# A minibinder against a bacterial DUF1937 protein, position by position

The starting design is a 91-residue minibinder that lays one strand alongside a strand of its target, a bacterial DUF1937 domain-containing protein. Every structure and binding effect described here is a computational prediction, not a measurement.

Target: MIYLASPYSHADPEIREKRFRNVCIAAARLIRAEHVVFSPIAHGHPIAEHGLPSDWQYWERHDREQLKRCDEVVVLMLDGWRESVGVQAEIRIAGELGKPVWYVAPDWSPTLATVATEGKC

Starting design: GRPLSKKEENKIAEDILRLIYEVQKKGRAPSPREIIKEFKKKGISKKDTKKILYELHKNGQILAALEDFDDPLPLVFSIAYPEEYEKLLAQ

Co-folded model of the target and the binder:
């Protein structure tokens, strides 16, 4: 079971909505490839519209429990993933739990090989 | 299965890199499913192949990415520094 970590929080609600849609697309690709996927953003975004905060501090306990039940973490490297408080916390929690972390670009191209993976953290 | 020796793991890692490189030269990238299938033919378990793939990724030797939306095998691997890798092959 994959825990699909991706950036979400932003001052602009249109960017939050775009981030939600983008992770849903990535999750659909992984599910089509027969992976079992949990995305805290795909899960939490529509639920938070019913009177819950949307910040990492509120969702941390909930998402940590789901992460414990996953076998591995996939960090989707959408814009802002390095600066995301939630993504960085999830990487740290995965390290504490001894779970593998994969850093996955949202799109492959023949020129992708020059993209730095110095995105540890 | 029995744990692989360090020497065996290094040999398998070299063979995985060569497979990824050869597919990449053809203008595409292999999925973990393709790699696991090829190494299963060589008697290497899915578990061991995936472990070695993760070590190569963690070490920065391979990159992971999602393919085009319409691709039936959307997760793929590529050589992170193909020019550096080509120097190693040219010995």
């Amino acid at each position: 079971m994959i825990y699909l970590a991706s950036p979400y929080s932003h001052a602009d609600p249109e960017i939050r909505e775009k981030r939600f849609r983008n992770v849903c697309i990535a999750a659909a690709r992984l599910i089509r490839a027969e992976h079992v996927v949990f995305s805290p953003i795909a899960h939490g975004h529509p639920i938070a519209e019913h009177g819950l905060p949307s910040d990492w501090q509120y969702w941390e306990r909930h998402d940590r429990e789901q992460l414990k039940r996953c076998d591995e973490v996939v960090v989707l490297m959408l814009d802002g993933w390095r600066e995301s408080v939630g993504v960085q916390a999830e990487i740290r929690i995965a390290g504490e739990l001894g779970k593998p972390v994969w850093y996955v670009a949202p799109d492959w191209s023949p020129t992708l090989a020059t993209v730095a993976t110095e995105g540890k953290c | 299965g029995r744990p692989l020796s360090k020497k065996e793991e290094n040999k398998i890692a070299e063979d995985i890199l060569r497979l990824i490189y050869e597919v990449q030269k053809k203008g595409r990238a292999p999925s973990p499913r393709e790699i696991i299938k090829e190494f299963k033919k060589k008697g290497i378990s899915k578990k061991d192949t995936k472990k070695i793939l993760y070590e190569l990724h963690k070490n920065g030797q391979i990159l992971a990415a999602l393919e085009d939306f319409d691709d039936p095998l959307p997760l793929v691997f590529s050589i992170a520094y193909p020019e550096e890798y080509e120097k190693l092959l040219a010995q």

On the binder's first strand, Ala64 and Leu66 form backbone hydrogen bonds with target Ala105. From its third helix, Tyr54 and His57 cover the target stretch from Pro100 to Tyr103, while Lys50 forms a salt bridge with target Glu72. The loop between the binder's strands faces the target helix carrying Arg29, and the second strand meets target Trp102, Val104 and Trp108.

All mutations are in the binder. Each variant is built on, and compared with, the best design so far, which I'll call the working design.

## The third helix, the first strand and nearby loops

The binder with A29S/Y54K is expected to bind far less avidly than the starting design, which stays the working design. Binder Ala29 originally rests against target Trp108, and binder Tyr54 lies across target Pro100, Val101 and Trp102, hydrogen bonding to the Val101 backbone. The variant cannot be placed reliably on the target. Losing the aromatic ring is a plausible cause, but this pair doesn't separate the two mutations.

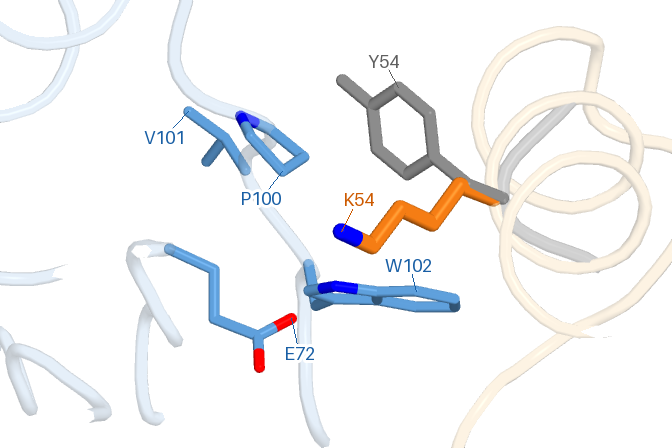
Y54K laid onto the earlier design's pose, with the old side chain gray, the new one orange, and target Glu72, Pro100, Val101 and Trp102 blue. Throughout, dashed lines are the polar contacts of just the one model drawn; only those that persist from model to model count as bonds in the text.

With Y54M/A64Y, the binder is predicted to underperform the working design by a wide margin, and no dependable binding mode emerges. Methionine lacks the ring and hydroxyl of binder Tyr54. Binder Ala64 sits against target Val104 where the backbones pair, so a tyrosine there may crowd the strands apart. Either change could be responsible.

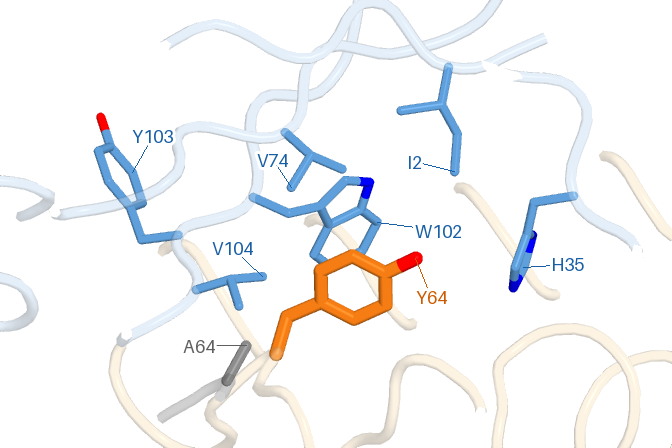
A64Y among target residues including His35, Trp102, Tyr103 and Val104.

It would seem that E67G leaves predicted affinity higher, and this becomes the working design. Binder residue 67 hydrogen bonds to target Arg29 through its backbone, so glycine keeps that bond, and neighbouring binder Leu66 gains contact with target Pro106. My inference is that a more flexible backbone at the end of the strand lets the leucine settle in better.

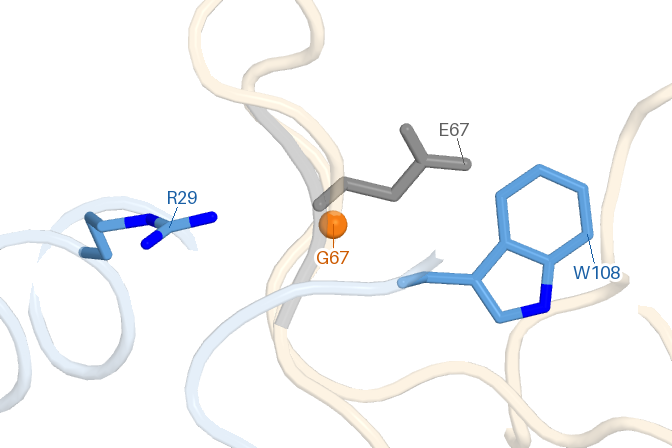
E67G beside target Arg29 and Trp108.

The H57Q variant is computed to bind far more weakly than the working design. Binder His57 lies against target Trp102 and Tyr103 and hydrogen bonds to the Tyr103 backbone. Glutamine retains the bond and the Trp102 contact but loses the packing against Tyr103. That suggests the flat imidazole ring supplies a fit that hydrogen bonding alone cannot replace.

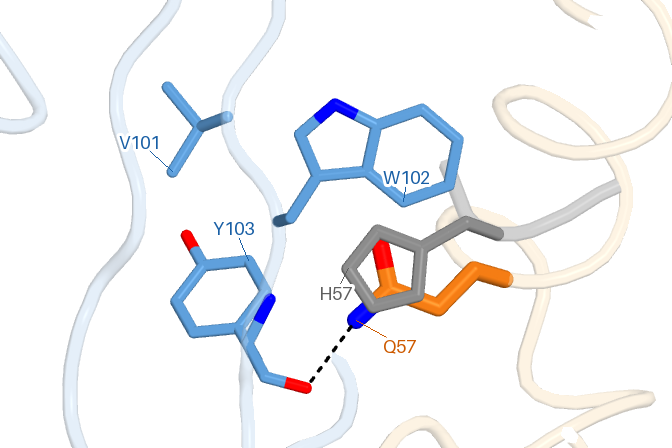
H57Q with target Val101, Trp102 and Tyr103.

## Around the two strands and their connecting loop

The binder with D68A should, by prediction, bind about as avidly as the working design, so the mutation isn't kept. Aspartate and alanine both just graze target Arg29. An acid near an arginine can look important, but this charge seems to contribute little.

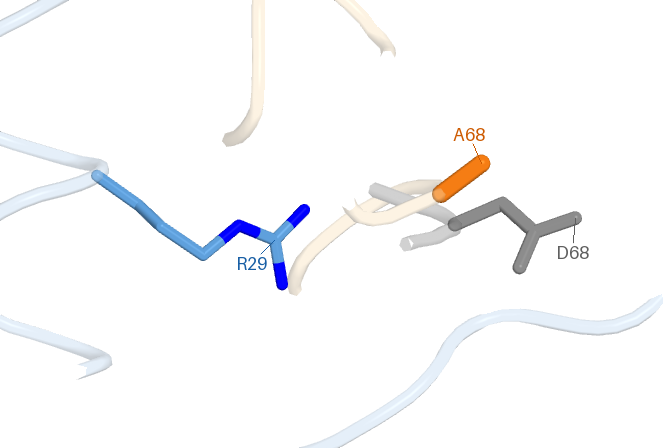
D68A next to target Arg29.

Modelled with H57K/A65L, the binder falls far short of the working design and has no trustworthy placement. Lysine removes the ring that meets target Trp102 and Tyr103. Leucine adds bulk where binder Ala65 fits against target Ala105 and Trp108. Both could hurt, and their shares are unknown.

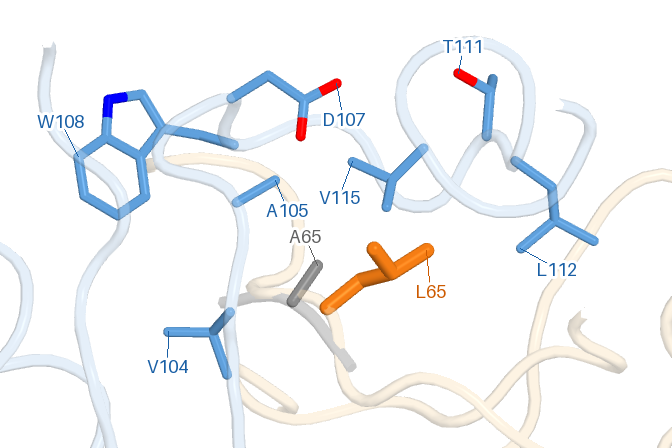
A65L among target residues including Ala105, Asp107, Trp108 and Leu112.

L66Y appears to leave computed affinity far lower. Binder Leu66 nestles among target Ala26, Arg29, Leu30, Val104 and Pro106, while its backbone bonds to target Ala105 and Trp108. The tyrosine variant yields no convincing complex. Probably the long, rigid, polar-tipped side chain doesn't fit this mostly nonpolar pocket, and a misfit here could disturb the strand pairing too.

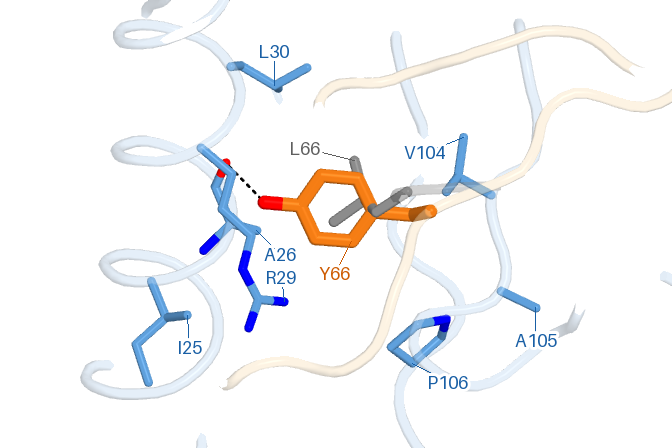
L66Y with target residues including Ala26, Arg29, Leu30, Val104 and Pro106.

With F77N, the binder is predicted to bind much more weakly than the working design, and its position on the target becomes uncertain. Binder Phe77, on the second strand, leans against target Trp102. A small polar amide is presumably a poor substitute for a phenyl ring against that broad indole surface.

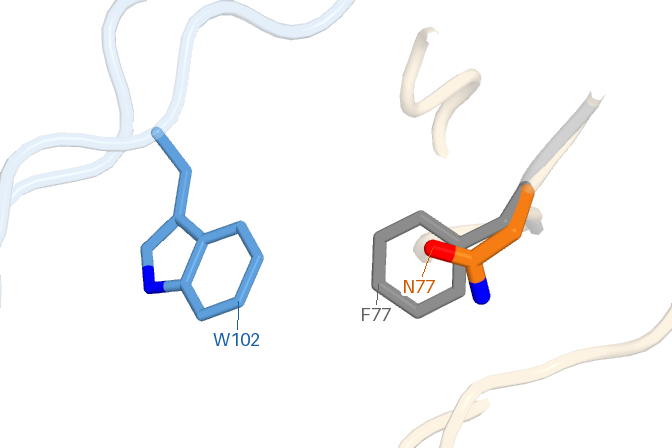
F77N laid onto the earlier design's pose, beside target Trp102.

The binder with F69V/P74G is expected to bind more avidly than the working design, and both mutations are carried forward alongside E67G. Going in, binder Phe69 only brushes target Arg29. Valine sits properly against it and adds a backbone hydrogen bond to target Arg32. Binder Pro74 rests on target Ala33, whereas glycine just skims target Arg29 and Ala33. A less bulky, more flexible loop may follow the target helix better, though neither mutation can take the credit alone.

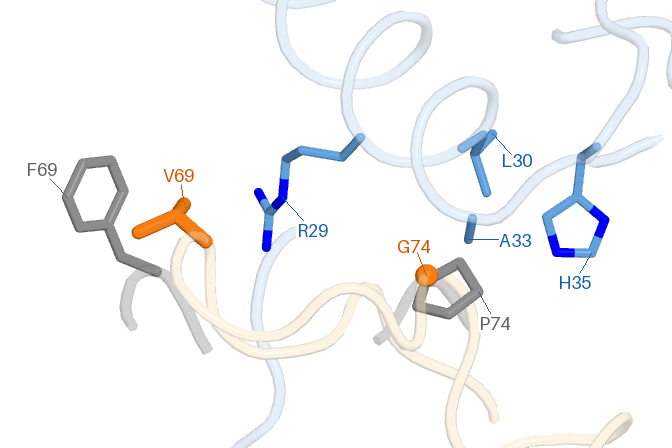
F69V/P74G with target Arg29, Leu30, Ala33 and His35.

With A65D, the modelled binder underperforms the working design. Binder Ala65 contacts target Ala105 and Trp108, and aspartate keeps only the latter. A carboxylate is costly to bury, which may explain why a methyl group does better here.

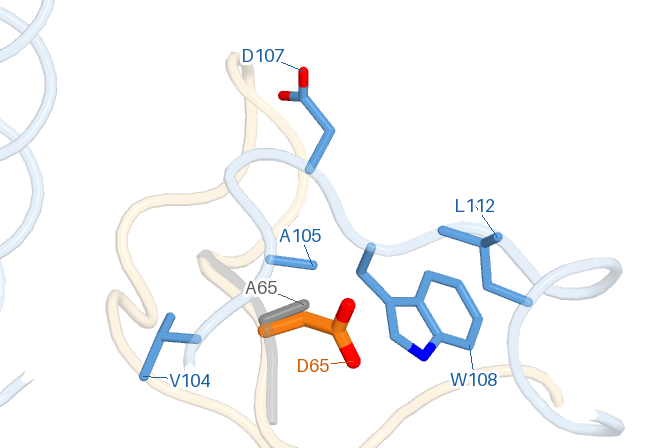
A65D among target Val104, Ala105, Asp107, Trp108 and Leu112.

## The surface around target Trp102 and the interface rim

It would seem that L53R/H57L leaves predicted affinity far lower, with no reliable docked arrangement. Binder Leu53 lightly touches target Trp102, and arginine brings a charge to that spot. Leucine at binder position 57 cannot make histidine's side-chain hydrogen bond to target Tyr103. The result agrees with H57Q, although L53R may contribute.

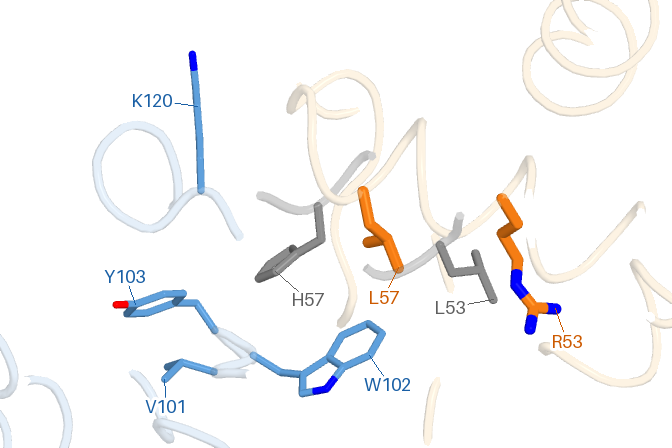
L53R/H57L with target Val101, Trp102, Tyr103 and Lys120.

The F77I variant is computed to bind more weakly than the working design. Isoleucine hardly reaches target Trp102, where phenylalanine makes solid contact, and binder Ala64 loses its packing against target Val104. Taken with F77N, this suggests that hydrophobicity is only part of the requirement and that the ring's reach and shape also matter.

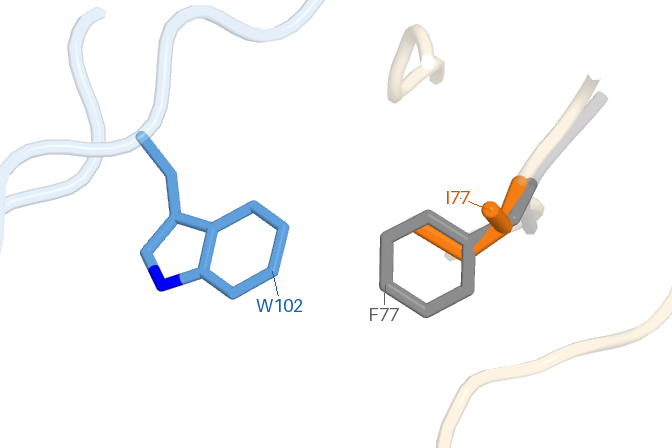
F77I beside target Trp102.

The binder with A80L is expected to bind less avidly than the working design. Neither alanine nor leucine at this binder loop position keeps a persistent contact with the target, so the contacts don't explain the drop.

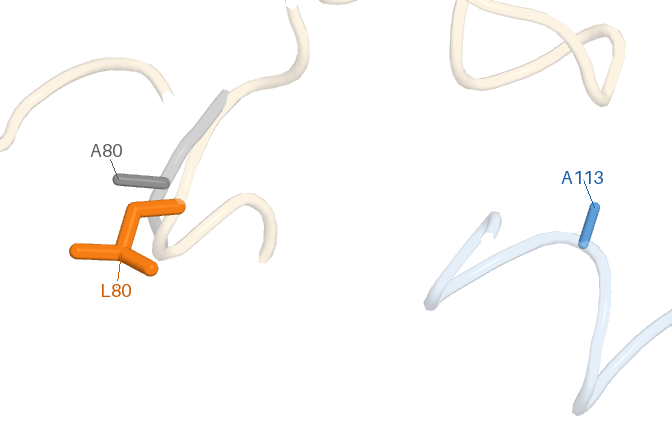
A80L shown with target Ala113.

Assessed on its own, Y54K is predicted to underperform the working design badly. Lysine still lies along target Pro100 and Trp102, but it loses both the packing against target Val101 and the hydrogen bond to that backbone. Elsewhere, binder Pro82 gains contact with target Ala113, and binder Leu66 loses one with target Leu76. Tyrosine's combination of ring and hydroxyl looks important, and its loss could be enough to account for the A29S/Y54K result.

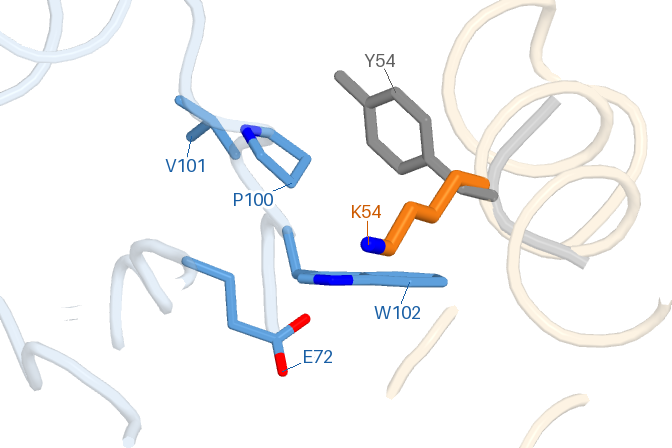
Y54K with target Glu72, Pro100, Val101 and Trp102.

## The region near target His35 and the paired strands

P32L appears to leave computed affinity higher, and it joins the working design. Binder Pro32, in the second helix, has no lasting target contact, while leucine just reaches target His35. Binder Leu53 also closes onto target Trp102, and binder Leu75 onto target His35. Since the new side chain's own contact is so light, the benefit may come from a shift in how the binder sits.

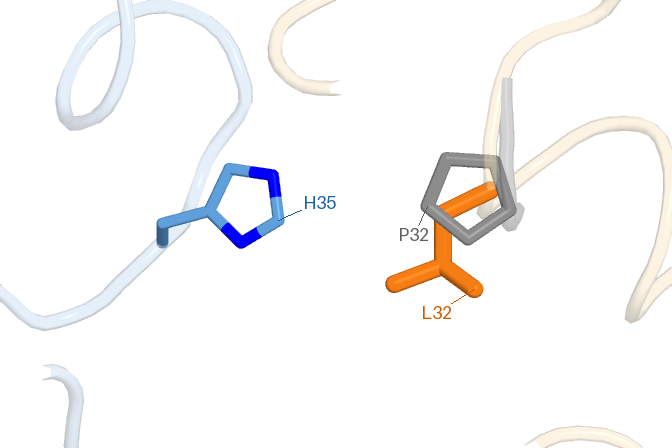
P32L near target His35.

With H57N/A64L, the binder is predicted to bind far more weakly than the working design. Asparagine loses histidine's packing and hydrogen bond at target Tyr103 and only grazes target Trp102. Binder Leu64 keeps alanine's contacts and also reaches Trp102, but binder Phe77 comes off that residue. Binder Leu63 gains contact with target Ala116. The additions apparently fail to make up for the losses, though I can't divide the blame between the mutations.

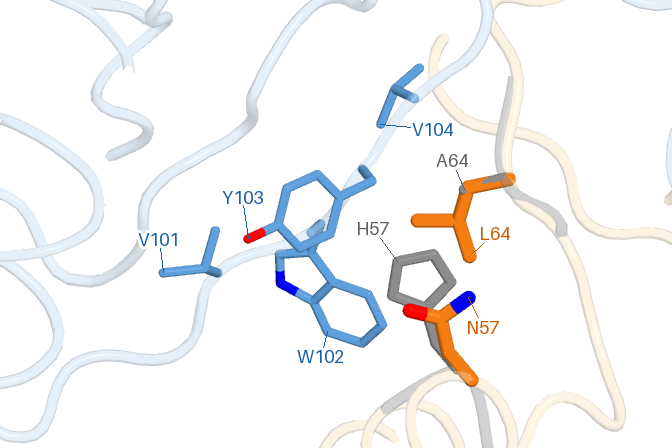
H57N/A64L along target Val101, Trp102, Tyr103 and Val104.

The binder with V69G/G74R should, as modelled, bind less avidly than the working design. Glycine at 69 gives up valine's contact with target Arg29. Binder Gly74 lies lightly against target Arg29, Leu30, Ala33 and His35, whereas arginine brushes only Ala33. Binder Leu75 also loses target Leu30 and His35, so one or both mutations may pull this segment away.

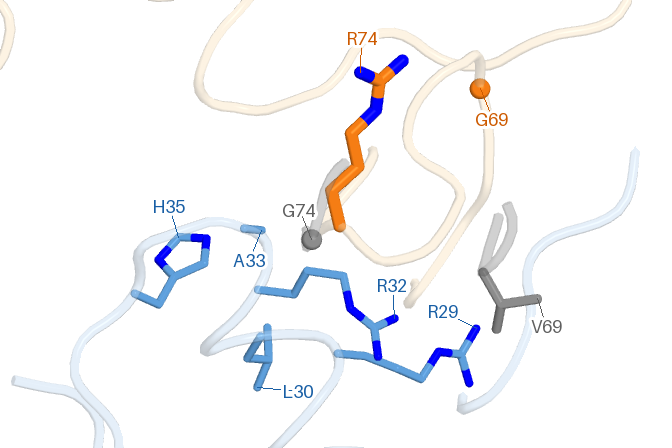
V69G/G74R with target Arg29, Leu30, Arg32, Ala33 and His35.

With L53R/A64G, the binder is computed to trail the working design by a long way, and its binding mode is unresolved. The pair replaces two nonpolar side chains at the interface: binder Leu53 against target Trp102, and binder Ala64 against target Val104. Glycine may also loosen the pairing strand. Neither mutation is tested alone.

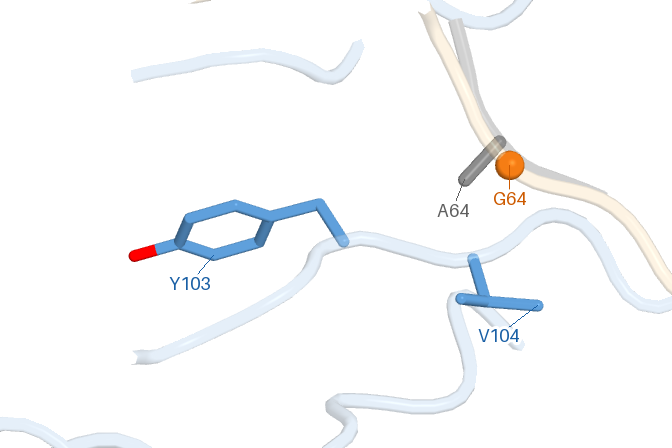
A64G beside target Tyr103 and Val104.

It would seem that G74N leaves predicted affinity lower, so glycine stays. Asparagine trades glycine's light contacts for a backbone hydrogen bond to target His35, while binder Leu75 loses its packing against that same histidine. The new bond may be worth less than the fit it disrupts.

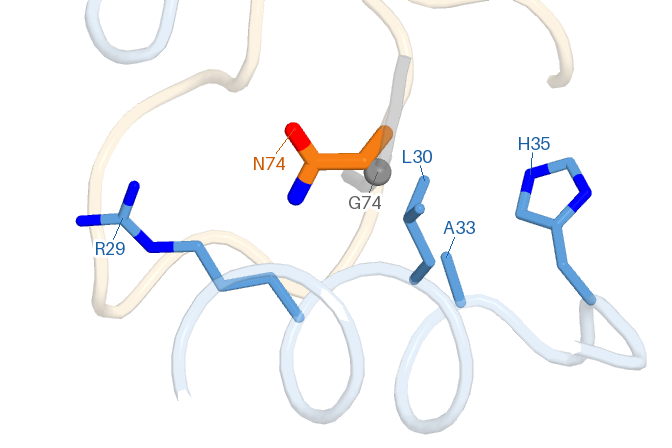
G74N with target Arg29, Leu30, Ala33 and His35.

## The interface as a whole

The best design carries P32L/E67G/F69V/P74G. It is predicted to be far better than the start, and its interface is modelled with confidence.

Final design: GRPLSKKEENKIAEDILRLIYEVQKKGRAPSLREIIKEFKKKGISKKDTKKILYELHKNGQILAALGDVDDPLGLVFSIAYPEEYEKLLAQ

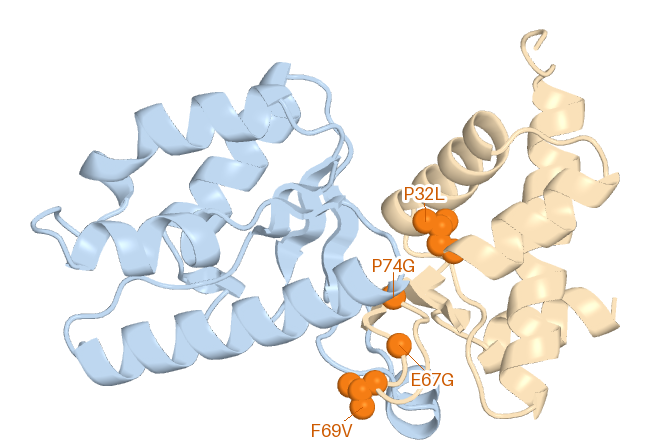
The final complex, with the target pale blue, the binder pale orange and the side chains that differ from the start as orange spheres.

The predictions favor a binder strand paired with the target backbone at Ala105 and Trp108. Keep alanine at binder position 65, and leucine at 66 to fill the pocket between the target's helix and strand. Alanine also looks safest at binder position 64, although its replacements all come with a second mutation.

Around target Trp102, they favor rings: binder Tyr54 and His57, which combine packing with hydrogen bonds to the target backbone, and binder Phe77 against the indole. Binder Leu53 adds a nonpolar contact there, but its own importance isn't isolated.

The predicted gains lie around this core, with leucine at binder position 32, glycine at 67, and valine at 69 together with glycine at 74. What the predictions disfavor is removing the rings at binder positions 54, 57 or 77, putting an acid at 65 or a tyrosine at 66, and enlarging 74 to asparagine or 80 to leucine.